Researcher: The target is bis(5'-nucleosyl)-tetraphosphatase [asymmetrical] from Waddlia chondrophila: MSLEVSYGIIPFRRLKRSIEILLIQHHAGHWSFPKGGAEPSEHPIDAAQRELREETGLEIKRLIIPEDTLCEHYFFNRGNDKVQKRVEYFIAEVEGELDIQIEEIRDSIWLSPEKIEDQATFPESKRICRRVIDLLMQL

The starting minibinder is: MRLSPEEVAEEYERLLEELAEIAERKEKTPEAAERRKRLYARMNELAEQDPEAVREVLEEAASRAEGVAREIAEDMLQGFAGILFP

Modeller: All structures and outcomes here are computational predictions about the interface, not measurements.

Researcher: The first design makes Glu59→Gln and Phe85→Leu in the binder. Glu59 touches target Phe76 and hydrogen-bonds to Asn77, while Phe85 rests on target Tyr74, Phe75 and Phe76. What happens?

Modeller: Predicted binding is much weaker. The binder cannot be placed reliably, so its new contacts are unknown. Both replacements face the same target strand and may together loosen the hold on it.

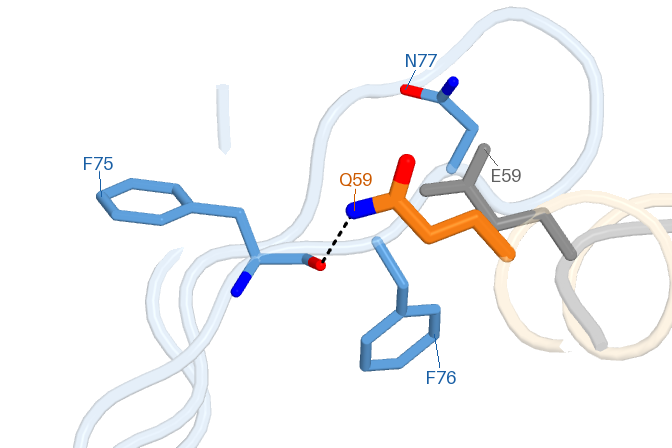
Glu59→Gln, with the old side chain gray, the new one orange, and target Phe75, Phe76 and Asn77 blue. These views use one predicted model apiece and draw its polar contacts as dashes; a bond that most other predictions lack is treated as absent in the text.

Researcher: What about Ser63→Trp and Asp75→Val? Ser63 touches target Arg78 and hydrogen-bonds to the Gly79 backbone; Asp75 lies against target His30.

Modeller: This underperforms the start in silico. Trp63 touches both of serine's partners without the hydrogen bond, and Val75 meets target His30 and Phe122. Binder Tyr40 and Ile72 lose their contacts with target Ala28, so the added hydrophobic surface may come at the cost of fit elsewhere.

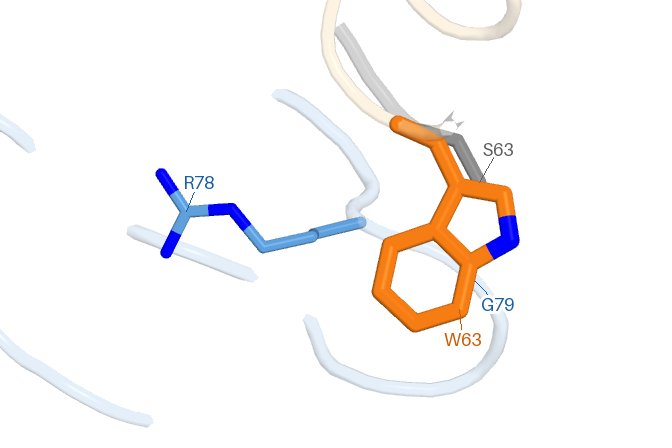
Ser63→Trp beside target Arg78 and Gly79.

Researcher: And Pro5→Ala with Ala62→Val? Pro5, in the first helix, has no steady target contact, and Ala62, in the third, grazes target Phe76 and Arg78.

Modeller: The pair is predicted to be neutral, so the start remains the best design so far. Val62 settles against target Arg78, perhaps offsetting contacts lost by binder Tyr40 and Glu74.

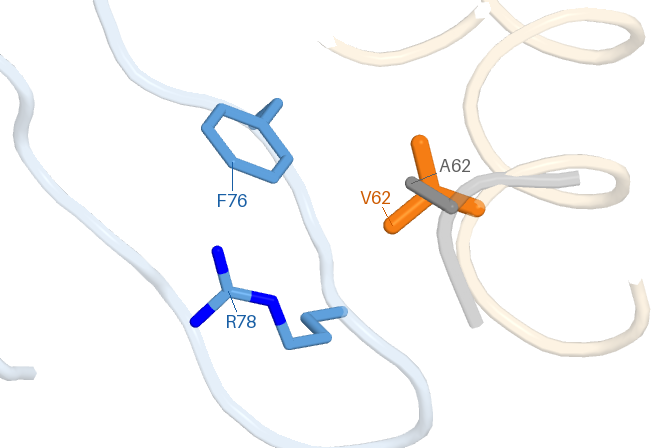
Ala62→Val near target Phe76 and Arg78.

Researcher: How do Ala33→Glu and Phe85→Gln fare? Ala33, in the second helix, has no regular partner; Phe85 is the tail residue lying along target Tyr74 to Phe76.

Modeller: They bring a predicted gain, and both are carried forward. Glu33 hydrogen-bonds to target Gln25. Gln85 still touches target Tyr74 and Phe75 and hydrogen-bonds to the latter's backbone. An amide plausibly suits exposed strand backbone, though either replacement could account for the gain.

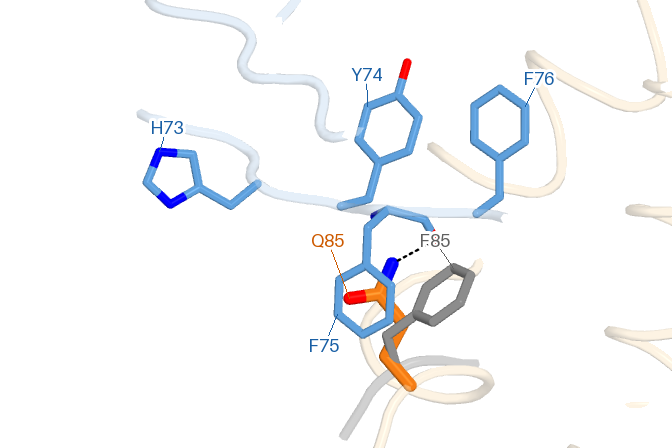
Phe85→Gln alongside target Tyr74, Phe75 and Phe76.

Researcher: On that new background come Asp75→Lys and Gln78→Val, both in the fourth helix. Asp75 touches target His30, and Gln78 hydrogen-bonds to target Glu72 and Tyr74.

Modeller: The predicted loss is large. The binder adopts another pose, with Lys75 forming a salt bridge to target Glu104 and Val78 touching target Phe76. Valine cannot supply glutamine's side-chain hydrogen bonds, and the charge reversal may favor the rearrangement.

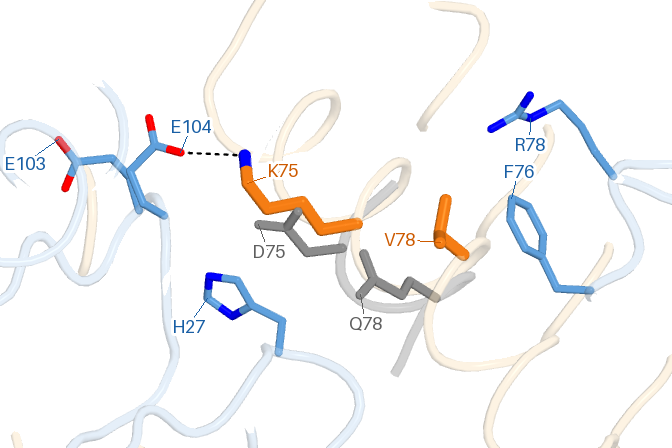
Gln78→Val and Asp75→Lys near target His27, Phe76 and Glu104, with the old binder laid onto the new pose.

Researcher: What follows from Ala23→Leu and Tyr40→Phe? Ala23 touches target Ala28, and its backbone hydrogen-bonds to target Arg106. Tyr40 sits against target Thr121 and Phe122.

Modeller: By the model, this design is far less likely to bind. The pose shifts, taking Leu23 to target His27 and Phe40 to target Ala28 and Gly29, and binder Glu33 loses its hydrogen bond. Either leucine's bulk or the missing hydroxyl could be responsible.

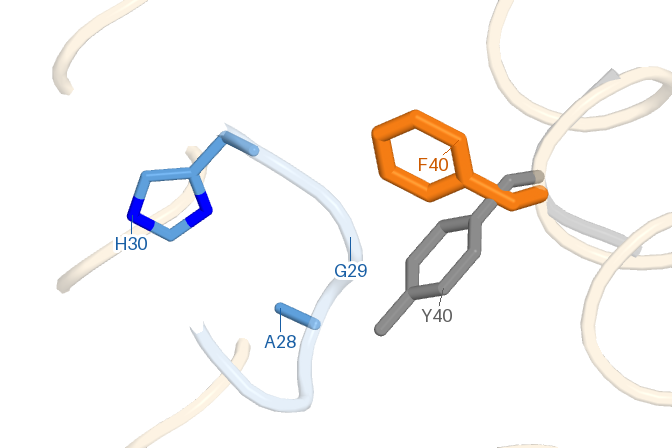
Tyr40→Phe near target Ala28, Gly29 and His30, with the old binder superimposed on the new pose.

Researcher: Suppose Ala23→Tyr comes with Phe80→Trp. The alanine sits by target Ala28 and Arg106, and Phe80 leans on target Phe122 and Pro123.

Modeller: That is predicted to be strongly deleterious. Trp80 keeps the same partners, while Tyr23 trades alanine's for target His27. This hints at limited room around position 23, although the larger tryptophan may also cost something.

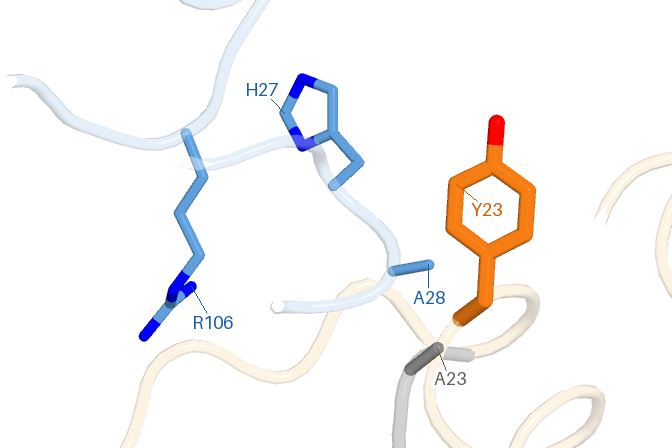
Ala23→Tyr with target His27, Ala28 and Arg106.

Researcher: What if Ala23→Leu, at that same spot, is paired with Gln85→Pro? Gln85 touches target Tyr74 and bonds to the Phe75 backbone.

Modeller: Predicted binding is weaker. In a different pose, Leu23 meets target His27, Ile102 and Glu103, and Pro85 has no lasting contact. Proline cannot donate a hydrogen bond, which probably helps release the tail.

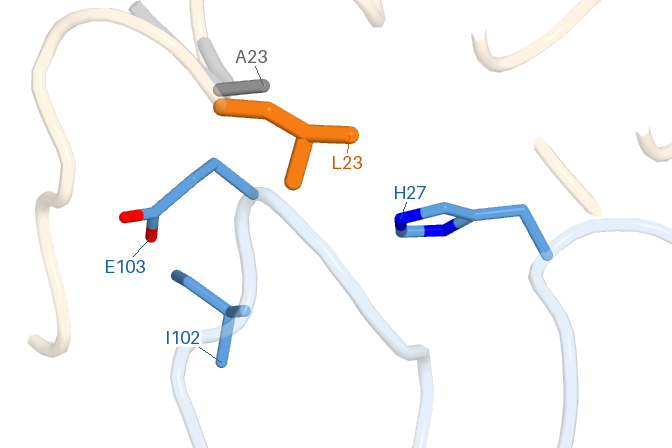
Ala23→Leu near target His27, Ile102 and Glu103, with the old binder overlaid on the new pose.

Researcher: Glu59→Asp and Leu77→Ala both shorten side chains. Glu59 contacts target Phe76 and Asn77, and Leu77 also rests on that phenylalanine.

Modeller: The result is a predicted loss. Asp59 keeps a hydrogen bond to target Asn77 but loses the one to its backbone, and Ala77 only brushes target Tyr74. Neither covers target Phe76, suggesting that reach matters here.

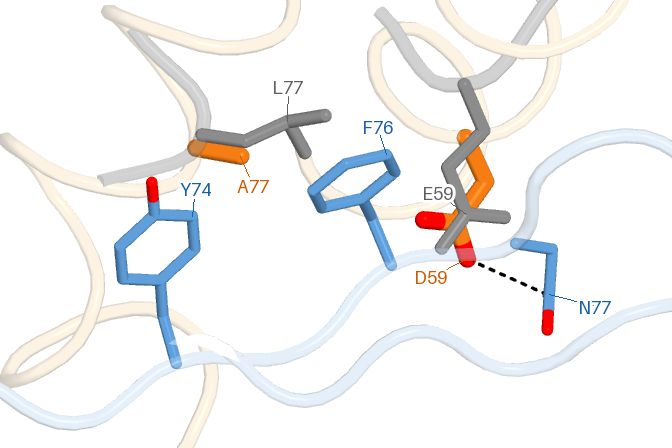
Glu59→Asp and Leu77→Ala facing target Tyr74, Phe76 and Asn77.

Researcher: How about Gln78→Phe and Gln85→Gly? Gln78 hydrogen-bonds to target Glu72 and Tyr74, and Gln85 to the backbone of target Phe75.

Modeller: The design underperforms badly in silico. Phe78 lies against target Glu72, Tyr74 and Val87, but Gly85 disengages and both glutamines' hydrogen bonds disappear. Aromatic packing apparently cannot make up for those polar interactions.

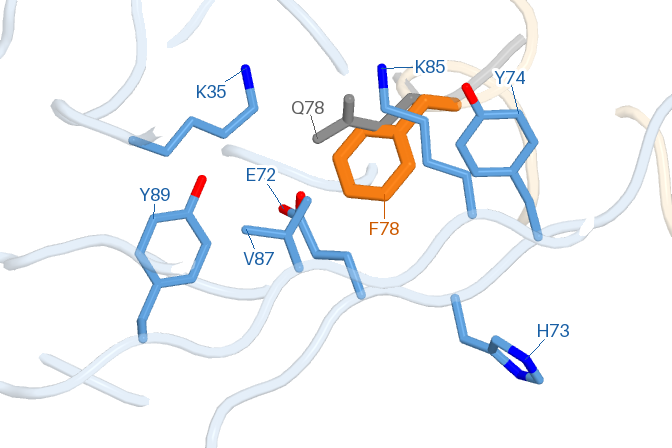
Gln78→Phe among target Glu72, Tyr74, Val87 and Tyr89.

Researcher: Next come Ile72→Ala and Phe80→Met. Ile72 covers target Ala28, and Phe80 contacts target Phe122 and Pro123.

Modeller: Binding is predicted to be far weaker. No dependable pose emerges, so contacts cannot explain it. Trimming a branched side chain and removing an aromatic ring may leave the fourth helix too little hydrophobic support.

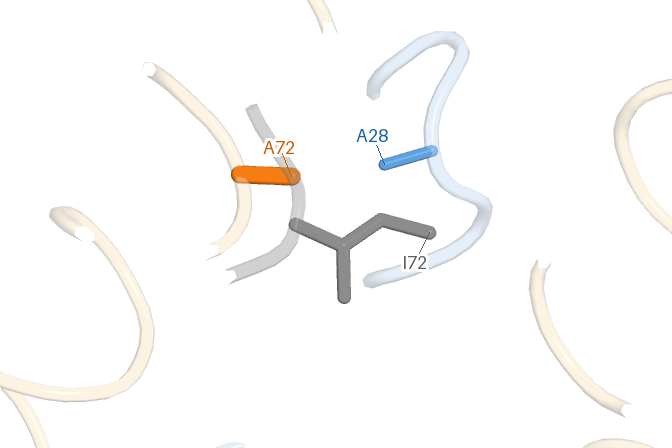
Ile72→Ala beside target Ala28, with the variant laid onto the earlier design's pose.

Researcher: And Glu27→Gln with Ile72→Thr? Glu27, in a loop, just reaches target Arg106, while Ile72 sits on target Ala28.

Modeller: These are predicted to be deleterious. The Gln27 backbone hydrogen-bonds to target Arg106, but Thr72 finds no steady partner. As with alanine, a smaller, less hydrophobic residue may fail to fill isoleucine's place.

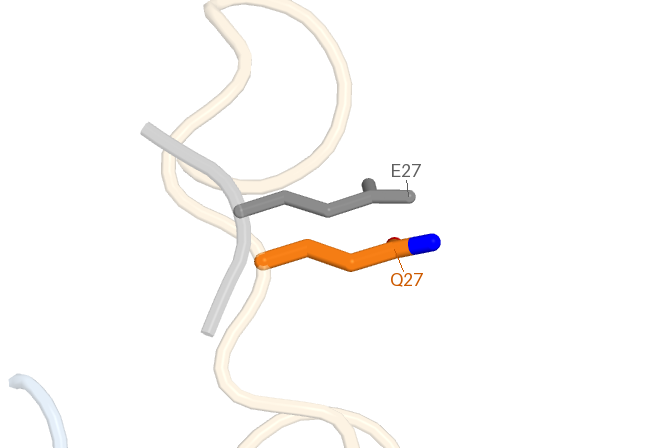
Glu27→Gln, with no target residue close enough to be drawn.

Researcher: What do Lys26→Arg and Asn44→Gln do? Lys26, in the same loop, skims target Arg106, and Asn44, in the second helix, scarcely meets target Pro123.

Modeller: Predicted binding is much stronger, making this the best design so far. Arg26 lies against target His27 and forms a salt bridge with target Glu103, while Gln44 rests on target Pro123. Their extra reach seems to outweigh polar contacts lost by binder Glu74 and Gln78, though their separate contributions are unknown.

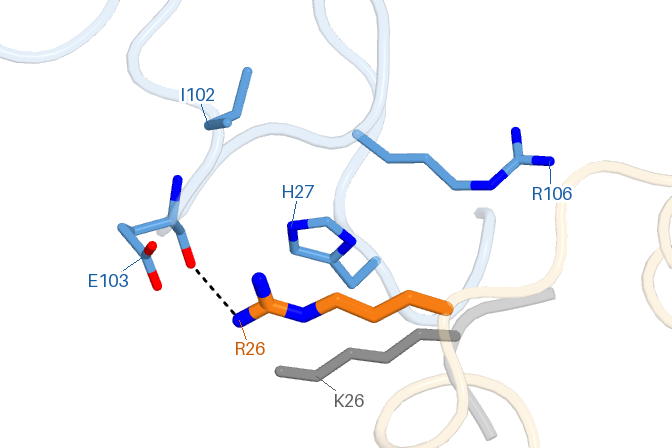
Lys26→Arg with target His27, Ile102, Glu103 and Arg106.

Researcher: Keeping those, the next design adds Glu33→Gln and Asp75→Met. Glu33 now forms a salt bridge with target Arg106, and Asp75 hydrogen-bonds to target His30.

Modeller: A large predicted loss follows. Gln33 bonds to target Gln25 instead, and Met75 touches target His30 without a hydrogen bond. Both carboxylates are gone, and they probably suit these arginine and histidine partners better than neutral groups do.

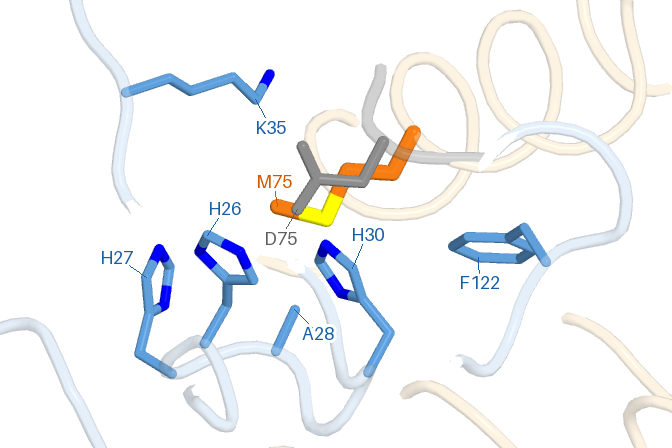
Asp75→Met near target His27, Ala28, His30 and Phe122.

Researcher: What about Glu27→Asp and Leu77→Met? The Glu27 backbone now hydrogen-bonds to target Arg106, and Leu77 contacts target Phe76.

Modeller: The model makes binding much less likely. Asp27 hardly reaches its partner, although Met77 stays on target Phe76. Binder Ala23 and Arg26 lose their packing against target His27, and binder Gln44 leaves target Pro123, so small changes may disturb the fit broadly.

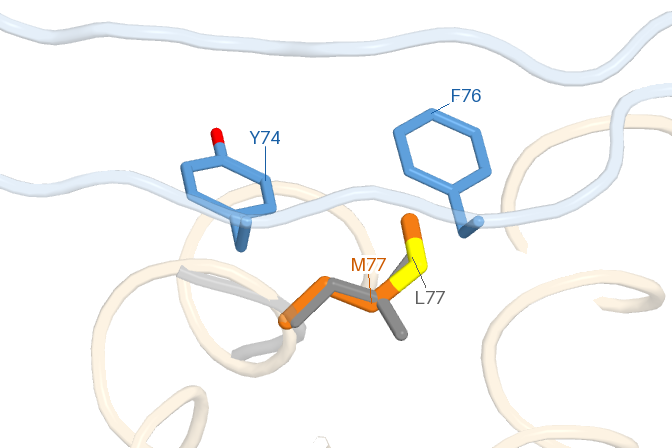
Leu77→Met beside target Tyr74 and Phe76.

Researcher: Consider Lys28→Arg and Arg36→Ile. Lys28 touches target Arg106, and binder Arg36 holds its positive charge close to that same arginine.

Modeller: This underperforms by a wide margin in silico. The pose changes, with Arg28 forming a salt bridge to target Glu103 and Ile36 meeting target Ile102 and Glu103. Any relief of charge repulsion appears to be outweighed by the rearrangement.

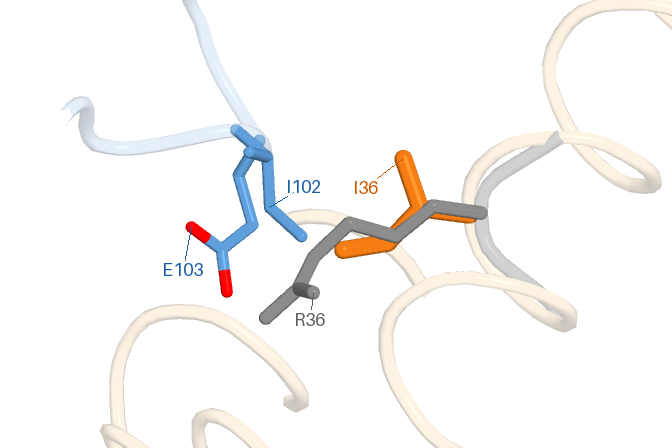
Arg36→Ile near target Ile102 and Glu103, with the old binder laid onto the new pose.

Researcher: And if Arg36→Ile, beside target Arg106, comes with Val68→Ile instead? Val68, in the fourth helix, has no consistent target contact.

Modeller: Predicted binding is weaker than for the best design so far. Ile36 again meets target Ile102 and Glu103 in a different pose, and Ile68 touches target Glu103 and Glu104. The recurrence suggests that isoleucine at 36 encourages the move, though it never appears alone.

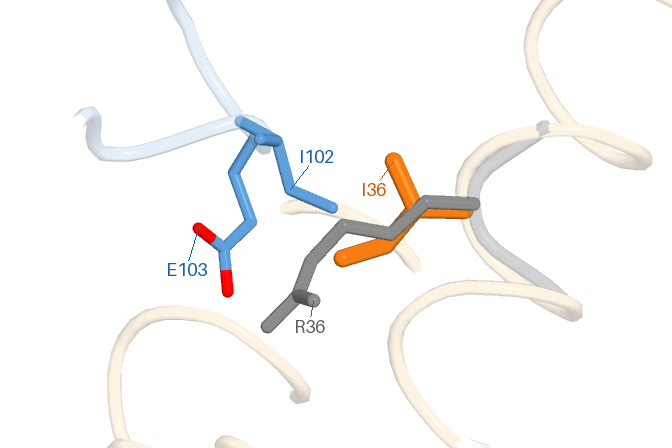
Arg36→Ile beside target Ile102 and Glu103, with the old binder superimposed on the new pose.

Researcher: How does Val68→Ile combine with Leu77→Met? Val68 lacks a steady partner, and Leu77 lies on target Phe76.

Modeller: The combination is predicted to be strongly deleterious. Ile68 grazes target His27, and Met77 touches target Tyr74 and Phe76. As in the other Met77 design, binder Ala23 loses target His27 and binder Gln44 loses target Pro123, so methionine may subtly alter how the binder sits.

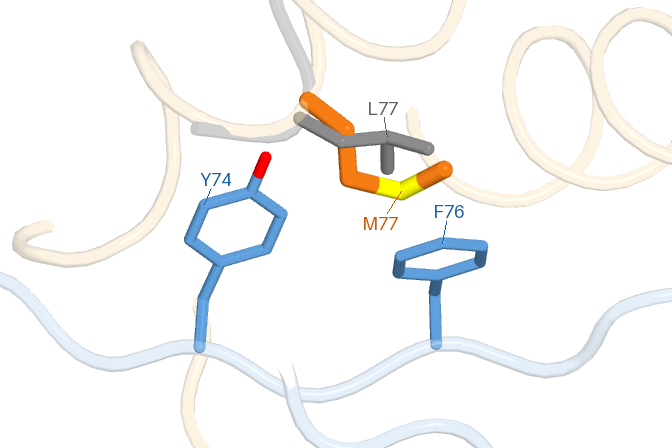
Leu77→Met against target Tyr74 and Phe76.

Researcher: Which design is best overall?

Modeller: The one carrying Lys26→Arg, Ala33→Glu, Asn44→Gln and Phe85→Gln. Its interface is confidently modelled, and its predicted binding is much stronger than the start's. Its sequence is: MRLSPEEVAEEYERLLEELAEIAERREKTPEAEERRKRLYARMQELAEQDPEAVREVLEEAASRAEGVAREIAEDMLQGFAGILQP

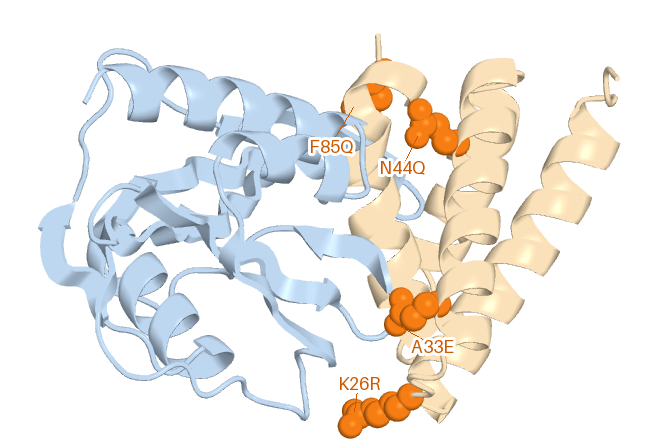
The final complex, with the target pale blue, the binder pale orange and side chains that differ from the start as orange spheres.

Researcher: What does this target want from a binder?

Modeller: The predictions favor a hydrophobic center: binder Ile72 on target Ala28, Leu77 on target Phe76, and Tyr40, Met76 and Phe80 around target Phe122. Beside it, they favor polar side chains that reach specific partners. These are acids at binder positions 33, 59 and 75 for target Arg106, Asn77 and His30, respectively, and arginine at 26 for target Glu103. Glutamines serve at 44 against target Pro123, at 78 for target Glu72, and at 85 for the backbone of target Phe75.

Because replacements come in pairs, preferences at single positions remain inferences. With that caution, the predictions favor avoiding bulk at binder position 23, isoleucine at 36, smaller residues at 72, alanine or methionine at 77, and nonpolar substitutes for the hydrogen-bonding side chains at 75, 78 and 85.